# A nanobody against a GatB/YqeY domain-containing protein: a worked example

The target is a GatB/YqeY domain-containing protein from the Microgenomates group.

Target sequence: MLIEKVRTDLYQATKARDLPRVRALRMLISSLEYLEKRGSQVTTEDEMAAVKLEIKKRKEAIEAFGQVGEQERVKDEEDEMKVLMEYMPEQVGEDEVRKVVKEVVGEAGEGVNKGMVIGKVIGKIGKEKVDGNLVARIVNELVK

Starting nanobody, numbered sequentially along the chain: EVQLVESGGGLVQAGGSLRLSCVASGISVGLYYVAWYRQPPGNERDWVATITLVRIKYADSVKGRFTVSRDNAKNTLYLQMNSLEPEDTATYYCWDYFNDIWGQGTLVTVSS

Here is the predicted structure of the unmutated complex.
């Protein structure tokens, strides 16, 4: 889970005395802990939305401080935003989709269902990283 | 109102180079997460490259040939495309993650 990784990273940032990282990760942990308190199962989508929201807050602060000439505060917000950007999802294109489709098909063997392959590929990559239509096309090309 | 406009596309011979631009307007703070995608004729949009504040990442098919860069003063992103191949023929789009907007695209045609 993302919160476990962030807790570990905060511990390491504290030991390293990386103050911008400590400040950023404390804010992110607070948001993630709030999600856990709601009592429903926290999804990857919920975690990514929390990261995105924290970054948007830094963007808004940068604009506000910049308009009033508070350049040291702008710098602080930028440093924190850079830390949070490390947790953003990465996009995936056709080359990687082809690799994953071949792996899934190879593991499944003959007679594999196209829908099952599509689902497994999206599950391995993460649905926030890849276009489902692209996955479906590549599966149709590689699975008869 | 945030808008992205790509430019710089055109017809080029295989082995040639082009530089694409993506100009943003209506943004008060810079571009922090932008990706380039391309759509070959008759196919889906496919990811090409991403540039964030902390990372640049490329699709395997363009590594070593394409370079992204950013000019924050102009709110402009660039895609430098070298050693172009016919399979690079596509409409190229820029996409801004935080505003979830796409440009209109710029056509690149690479002839053999």

Every structure and every outcome described here comes from computation, not from a laboratory measurement.

1. The first step combines two mutations in the binder, tyrosine 32 to tryptophan in CDR1 and tyrosine 97 to tryptophan in CDR3. In the starting design, which serves as the first reference, Tyr32 lies against the target's Lys59 and Met81, while Tyr97 lies against Lys52 and Met88. The predicted effect of the two tryptophans on binding is detrimental. Trp32 keeps its contacts and adds Met85, and Trp97 keeps its own and gains a backbone hydrogen bond to Lys52. However, the neighboring Tyr33 and Thr52 both lose Met85, so the larger rings may be crowding them. The pair cannot be separated here, and the starting design remains the reference.

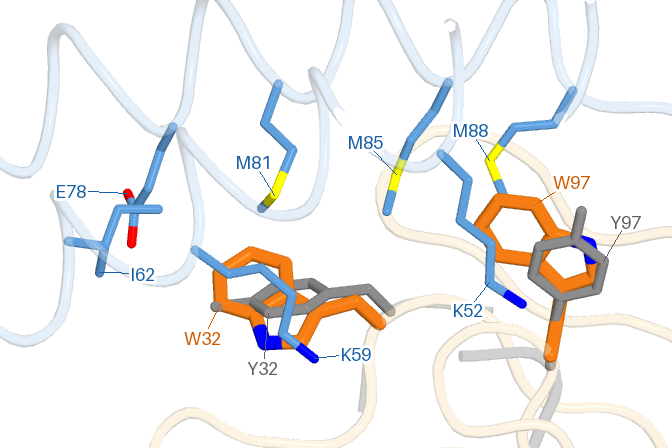
Tyrosine 32 and tyrosine 97 to tryptophan, with the old side chains in gray, the new ones in orange and target residues including Lys52, Lys59, Met81 and Met88 in blue. In every panel, a dashed line is a polar contact in that particular model; some don't hold up in repeat predictions, and the text doesn't count them.

2. The second step is a single CDR1 mutation, serine 28 to asparagine. Ser28 makes a hydrogen bond to the target's Glu63. Under this mutation, the predicted affinity of the binder hardly moves. Asn28 keeps the hydrogen bond and also rests against Glu63. One small polar, uncharged side chain has replaced another, which probably explains the similar result. The reference is unchanged.

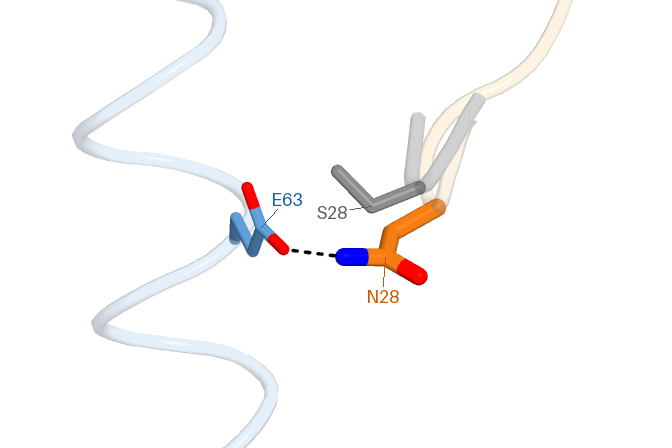
Serine 28 to asparagine, beside the target's Glu63.

3. Next comes valine 54 to isoleucine, in CDR2. Val54 sits against the target's Lys82 and Met85. The binder is altered by one extra carbon, and its predicted grip on the target is thereby tightened. Ile54 holds both contacts and reaches Glu86 as well. The slightly larger greasy side chain likely covers more of this surface. The design with Ile54 becomes the new reference.

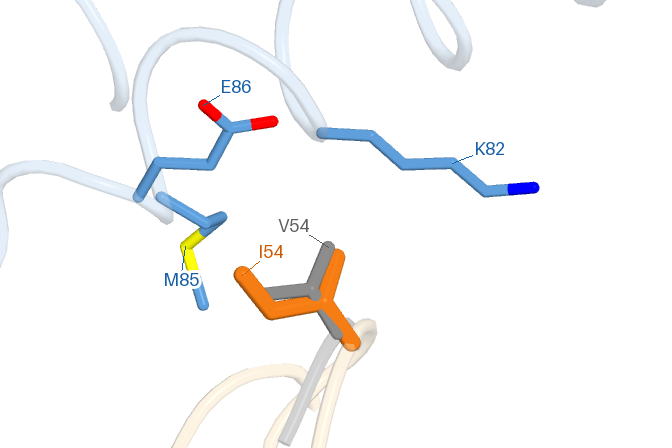
Valine 54 to isoleucine, with the target's Lys82, Met85 and Glu86.

4. This step makes three mutations: tyrosine 33 to serine in CDR1, leucine 53 to glycine in CDR2 and tyrosine 97 to valine in CDR3. In the reference, Tyr33 touches Met88, and its side chain hydrogen-bonds to Gln91 and to the backbone of Pro89. Leu53 covers Met81, Lys82 and Met85, and Tyr97 lies on Lys52 and Met88. The predicted effect of the triple change on binding is strongly detrimental. The model no longer places the binder reliably, so there are no new contacts to read. All three mutations remove side-chain bulk, a plausible cause, but the blame cannot be divided among them. The reference stays.

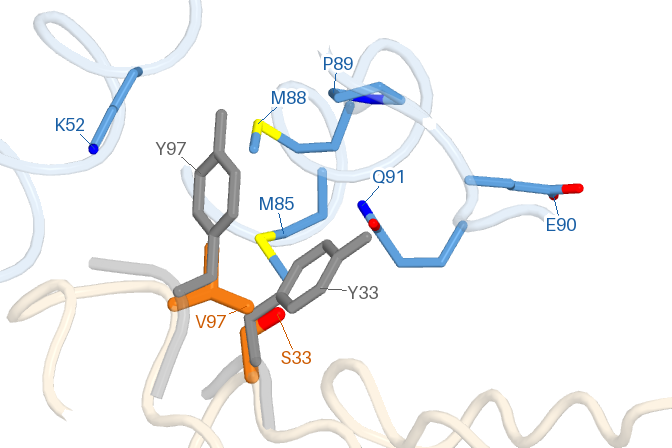
Tyrosine 33 to serine and tyrosine 97 to valine, laid onto the reference's pose near Lys52, Met88, Pro89 and Gln91.

5. Three mutations are again combined: serine 28 to aspartate in CDR1, isoleucine 54 to valine in CDR2 and tryptophan 95 to leucine in CDR3. Ser28 now only grazes Glu63, Ile54 covers Lys82, Met85 and Glu86, and Trp95 lies against Gln91. Under this combination, the predicted affinity of the binder moves sharply downward, and no dependable arrangement of the complex emerges. Asp28 would bring a negative charge toward the target's Glu63, which may contribute, though no single mutation is isolated. The reference is kept.

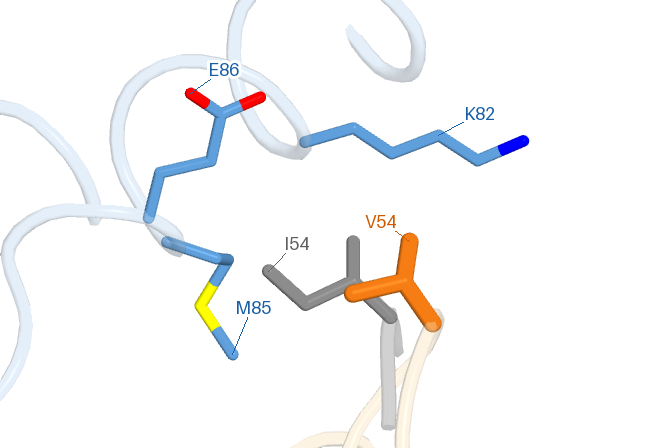
Isoleucine 54 to valine, laid onto the reference's pose beside Lys82, Met85 and Glu86.

6. Here threonine 52 becomes asparagine in CDR2 and phenylalanine 98 becomes leucine in CDR3. Thr52 has no lasting contact with the target, whereas Phe98 rests on Lys52, Ile55, Met85 and Met88. The binder is altered at both positions, and its predicted grip on the target is thereby greatly loosened. The modelled pose is too uncertain to show what replaces the old contacts. Losing the broad aromatic ring is one possible reason, but Asn52 changed at the same time. The reference does not change.

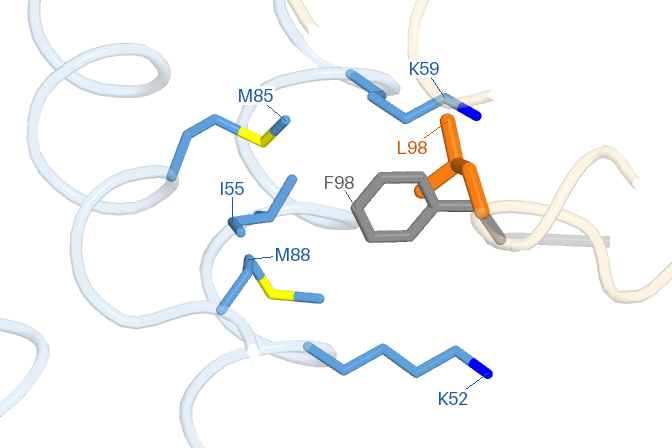
Phenylalanine 98 to leucine, laid onto the reference's pose near Lys52, Ile55, Met85 and Met88.

7. Valine 29 to lysine in CDR1 is paired with tyrosine 97 to valine in CDR3. Val29 brushes Lys59 and Glu63, while Tyr97 lies on Lys52 and Met88. The predicted effect of the pair on binding is strongly detrimental. Lys29 makes only a glancing contact with Lys59, and Val97 does little more with Lys52 and Gln91. Tyr37 and Trp95 also lose their contacts with Gln91. Valine lacks the aromatic ring that covered Met88, a likely part of the loss, although Lys29 may share in it. The reference stands.

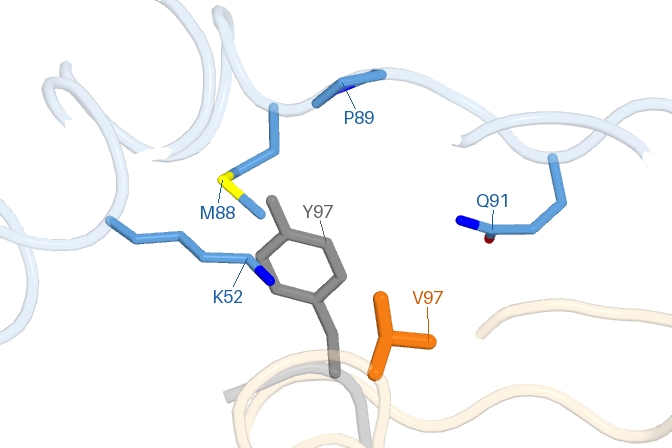
Tyrosine 97 to valine, with the target's Lys52, Met88, Pro89 and Gln91.

8. Three mutations arrive together: valine 34 to isoleucine in CDR1, leucine 53 to methionine in CDR2 and phenylalanine 98 to leucine in CDR3. Val34 does not steadily touch the target, Leu53 covers Met81, Lys82 and Met85, and Phe98 spans Lys52, Ile55, Met85 and Met88. Under this trio, the predicted affinity of the binder moves upward. Ile34 still makes no steady contact, Met53 keeps all three of Leu53's, and Leu98 retains only Ile55. The contacts at these positions do not explain the gain, and no one mutation can claim it. This triple variant becomes the new reference.

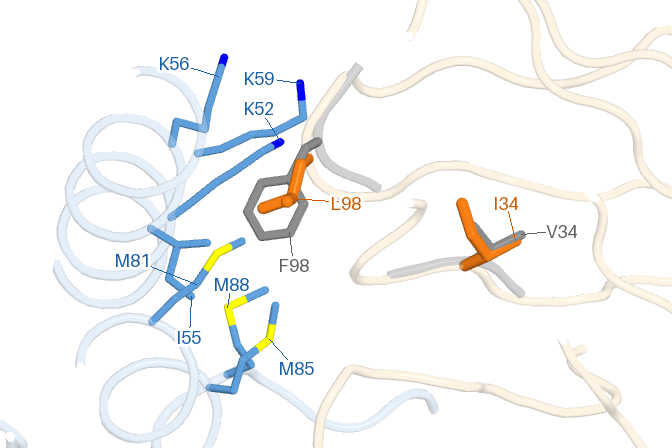
Valine 34 to isoleucine and phenylalanine 98 to leucine, with target residues including Lys52, Ile55, Met85 and Met88.

9. Two neighboring CDR1 residues change: tyrosine 32 to aspartate and tyrosine 33 to alanine. Tyr32 rests on Lys59 and Met81. Tyr33 touches Met88 and hydrogen-bonds through its side chain to Gln91 and to the backbone of Pro89. The binder is altered by both mutations, and its predicted grip on the target is thereby tightened. Asp32 forms a salt bridge with Lys59, Ala33 keeps only Met88, and the adjacent Leu31 now meets Ile62. The new pairing of opposite charges is a likely benefit, though the two mutations are not tested apart. The double variant is the new reference.

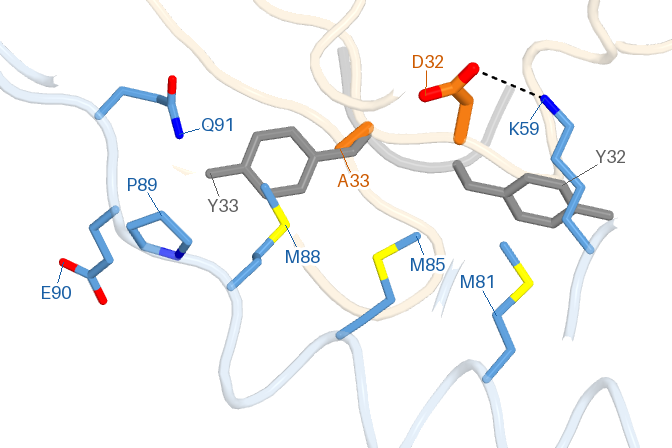
Tyrosine 32 to aspartate and tyrosine 33 to alanine, near the target's Lys59, Met81, Met88, Pro89 and Gln91.

10. Leucine 98 to phenylalanine restores the starting residue in CDR3. Leu98 lies against Ile55 and Lys56, and its backbone hydrogen-bonds to Lys56. The predicted effect of the mutation on binding is close to neutral. Phe98 keeps these contacts and adds Lys52, Met85 and Met88. Both side chains are hydrophobic, which may be what matters most here, since the wider contact brings no clear gain. The reference stays as it is.

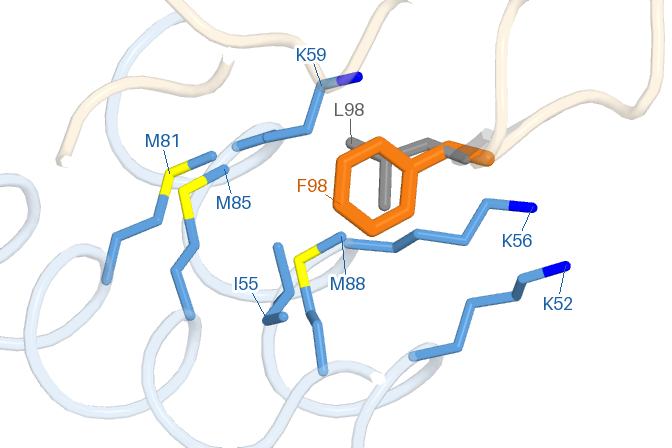
Leucine 98 to phenylalanine, with the target's Lys52, Ile55, Lys56, Met85 and Met88.

11. Leucine 31 to glycine in CDR1 is combined with tyrosine 97 to serine in CDR3. Leu31 rests on Ile62. Tyr97 covers Lys52, Met88 and Pro89, and its backbone hydrogen-bonds to Lys52. Under the two mutations, the predicted affinity of the binder moves sharply downward, and the complex can no longer be modelled with confidence. Two sizable side chains have been cut back at once, a probable cause that cannot be assigned to either alone. The reference is retained.

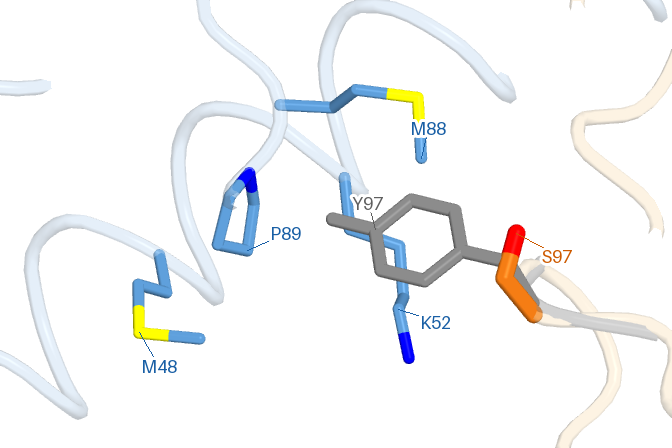
Tyrosine 97 to serine, laid onto the reference's pose near Met48, Lys52, Met88 and Pro89.

12. Asparagine 99 to threonine is a single mutation in CDR3. Asn99 only skims Lys56 and Lys59. The binder is altered at this edge of the interface, and its predicted grip on the target is thereby kept about as it was. Thr99 makes no lasting contact. As Asn99 offered so little, there was probably little to lose. The reference carries on.

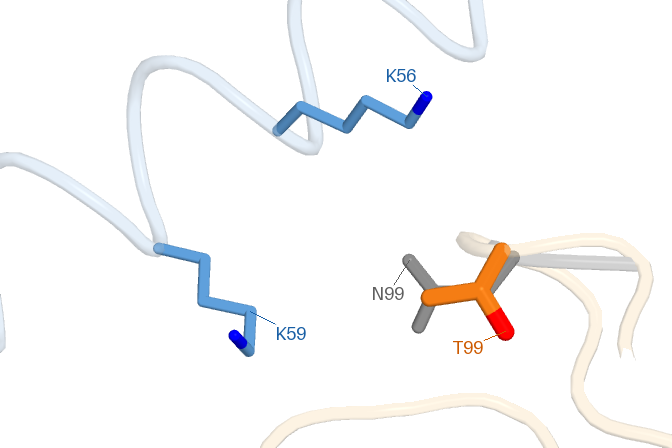
Asparagine 99 to threonine, near the target's Lys56 and Lys59.

13. Isoleucine 54 to tyrosine returns to CDR2. Ile54 covers Lys82, Met85 and Glu86. The predicted effect of the mutation on binding is detrimental. Tyr54 keeps no steady contact with the target, although the neighboring Met53 picks up Glu78. The larger, more polar ring seems not to fit where the compact aliphatic chain did. The reference is unchanged.

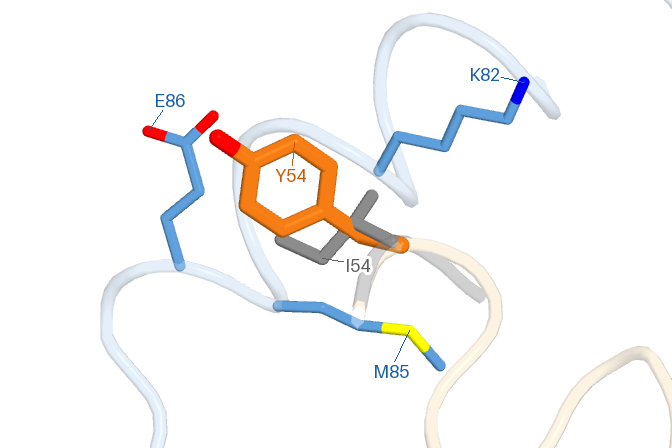
Isoleucine 54 to tyrosine, with the target's Lys82, Met85 and Glu86.

14. Isoleucine 27 to leucine in CDR1 joins tyrosine 97 to tryptophan in CDR3. Ile27 just brushes Lys59, while Tyr97 covers Lys52, Met88 and Pro89 and hydrogen-bonds to Lys52 through its backbone. Under this pair, the predicted affinity of the binder hardly moves. Leu27 has no steady contact, but Trp97 keeps everything Tyr97 had and adds Ile55. One aromatic ring has replaced another, a likely reason for the small effect. The reference remains.

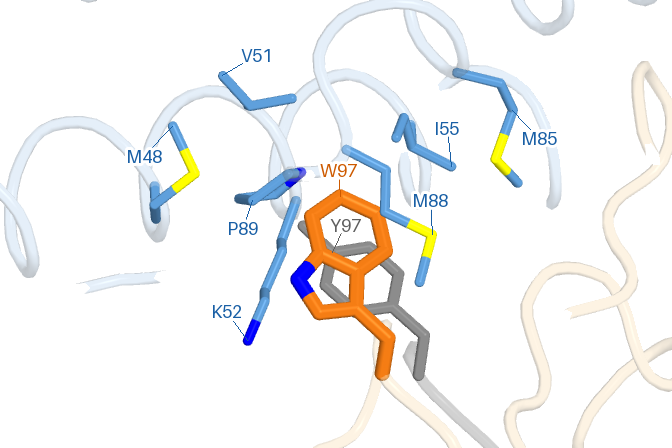
Tyrosine 97 to tryptophan, with target residues including Lys52, Ile55, Met88 and Pro89.

15. Leucine 31 to glycine in CDR1 appears again, now with threonine 50 to arginine in CDR2. Leu31 rests on Ile62, and Thr50 grazes Gln91. The binder is altered by both mutations, and its predicted grip on the target is thereby greatly loosened. Gly31 makes only faint contact with Lys59, Met81 and Met85, while the side chain of Arg50 gains a hydrogen bond to the backbone of Pro89. That bond does not offset the loss. Glycine has no hydrophobic side chain to offer Ile62, which may matter, but Arg50 could also be at fault. The reference holds.

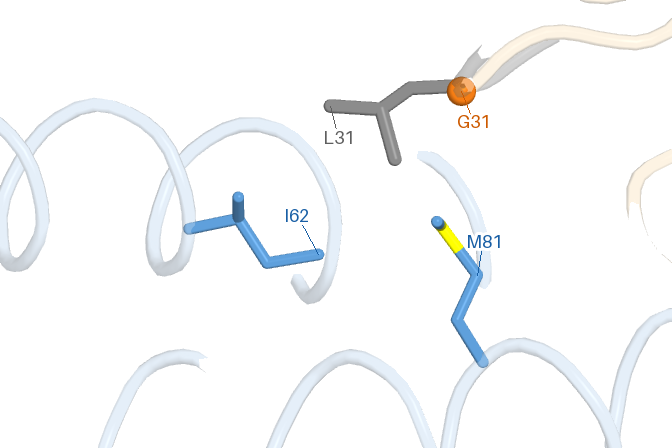
Leucine 31 to glycine, near the target's Ile62 and Met81.

16. Three conservative mutations are joined: valine 29 to isoleucine in CDR1, isoleucine 54 to valine in CDR2 and asparagine 99 to threonine in CDR3. Val29 has no steady contact, Ile54 covers Lys82, Met85 and Glu86, and Asn99 skims Lys56 and Lys59. The predicted effect of the trio on binding is close to neutral. Ile29 and Thr99 make no lasting contact, and Val54 keeps only Lys82. The residues stay similar in character, which may be why so little changes despite the thinner contact at 54. The reference is kept.

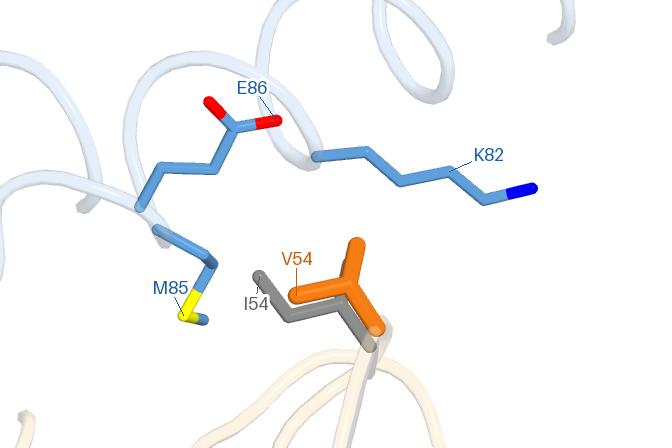
Isoleucine 54 to valine, beside the target's Lys82, Met85 and Glu86.

17. Tyrosine 97 to isoleucine and leucine 98 to phenylalanine change adjacent CDR3 residues. Tyr97 covers Lys52, Met88 and Pro89 and has its backbone hydrogen bond to Lys52. Leu98 rests on Ile55 and Lys56, with a backbone hydrogen bond to Lys56. Under the pair, the predicted affinity of the binder moves downward. Ile97 only grazes Lys52, Met88 and Gln91, while Phe98 meets Ile55, Lys59, Met85 and Met88. Phe98 alone was nearly neutral in step 10, so the loss of the aromatic ring at 97 is the likelier cause. The reference is not replaced.

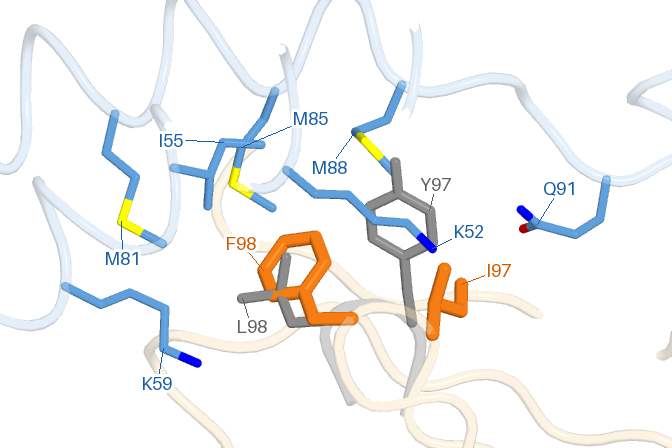
Tyrosine 97 to isoleucine and leucine 98 to phenylalanine, with target residues including Lys52, Ile55, Met85 and Met88.

The best design is therefore the reference set in step 9. It carries Asp32, Ala33, Ile34, Met53, Ile54 and Leu98, and it is predicted to bind far better than the starting nanobody.

Final sequence: EVQLVESGGGLVQAGGSLRLSCVASGISVGLDAIAWYRQPPGNERDWVATITMIRIKYADSVKGRFTVSRDNAKNTLYLQMNSLEPEDTATYYCWDYLNDIWGQGTLVTVSS

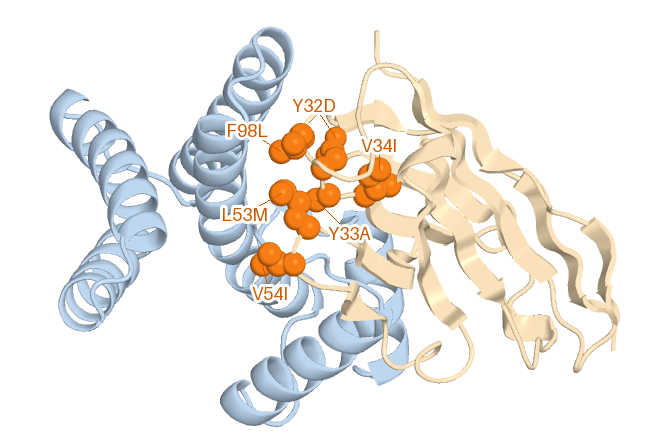
The whole final complex, with the target in pale blue, the binder in pale orange and the side chains that differ from the start as orange spheres.

What does this target want from a binder? The predictions favor a hydrophobic center with charged pairs around it. At position 97, they favor an aromatic residue over Lys52, Met88 and Pro89. Tryptophan is tolerated in the later reference, whereas valine, serine and isoleucine all appear in weakened variants, though always with other mutations. Position 98 accepts leucine or phenylalanine against Ile55.

In CDR2, the predictions favor a leucine or methionine at 53 and a compact aliphatic residue at 54, facing Lys82 and Met85. Isoleucine at 54 helped early on, but its edge over valine looks small later, and tyrosine is disfavored. In CDR1, aspartate 32 suits the positive Lys59, and leucine 31 appears worth keeping beside Ile62, since both variants with glycine there fared far worse.

Several framework and CDR2 contacts were never tested: Glu44 with Arg137, Lys57 with Glu90, and Tyr37 with Gln91. Keeping them is the cautious choice. The predictions also advise against stripping bulk from several contact positions at once, and they give reason for caution about placing an acid at 28, near Glu63. Finally, more contacts do not guarantee a better predicted binder, as phenylalanine 98 shows.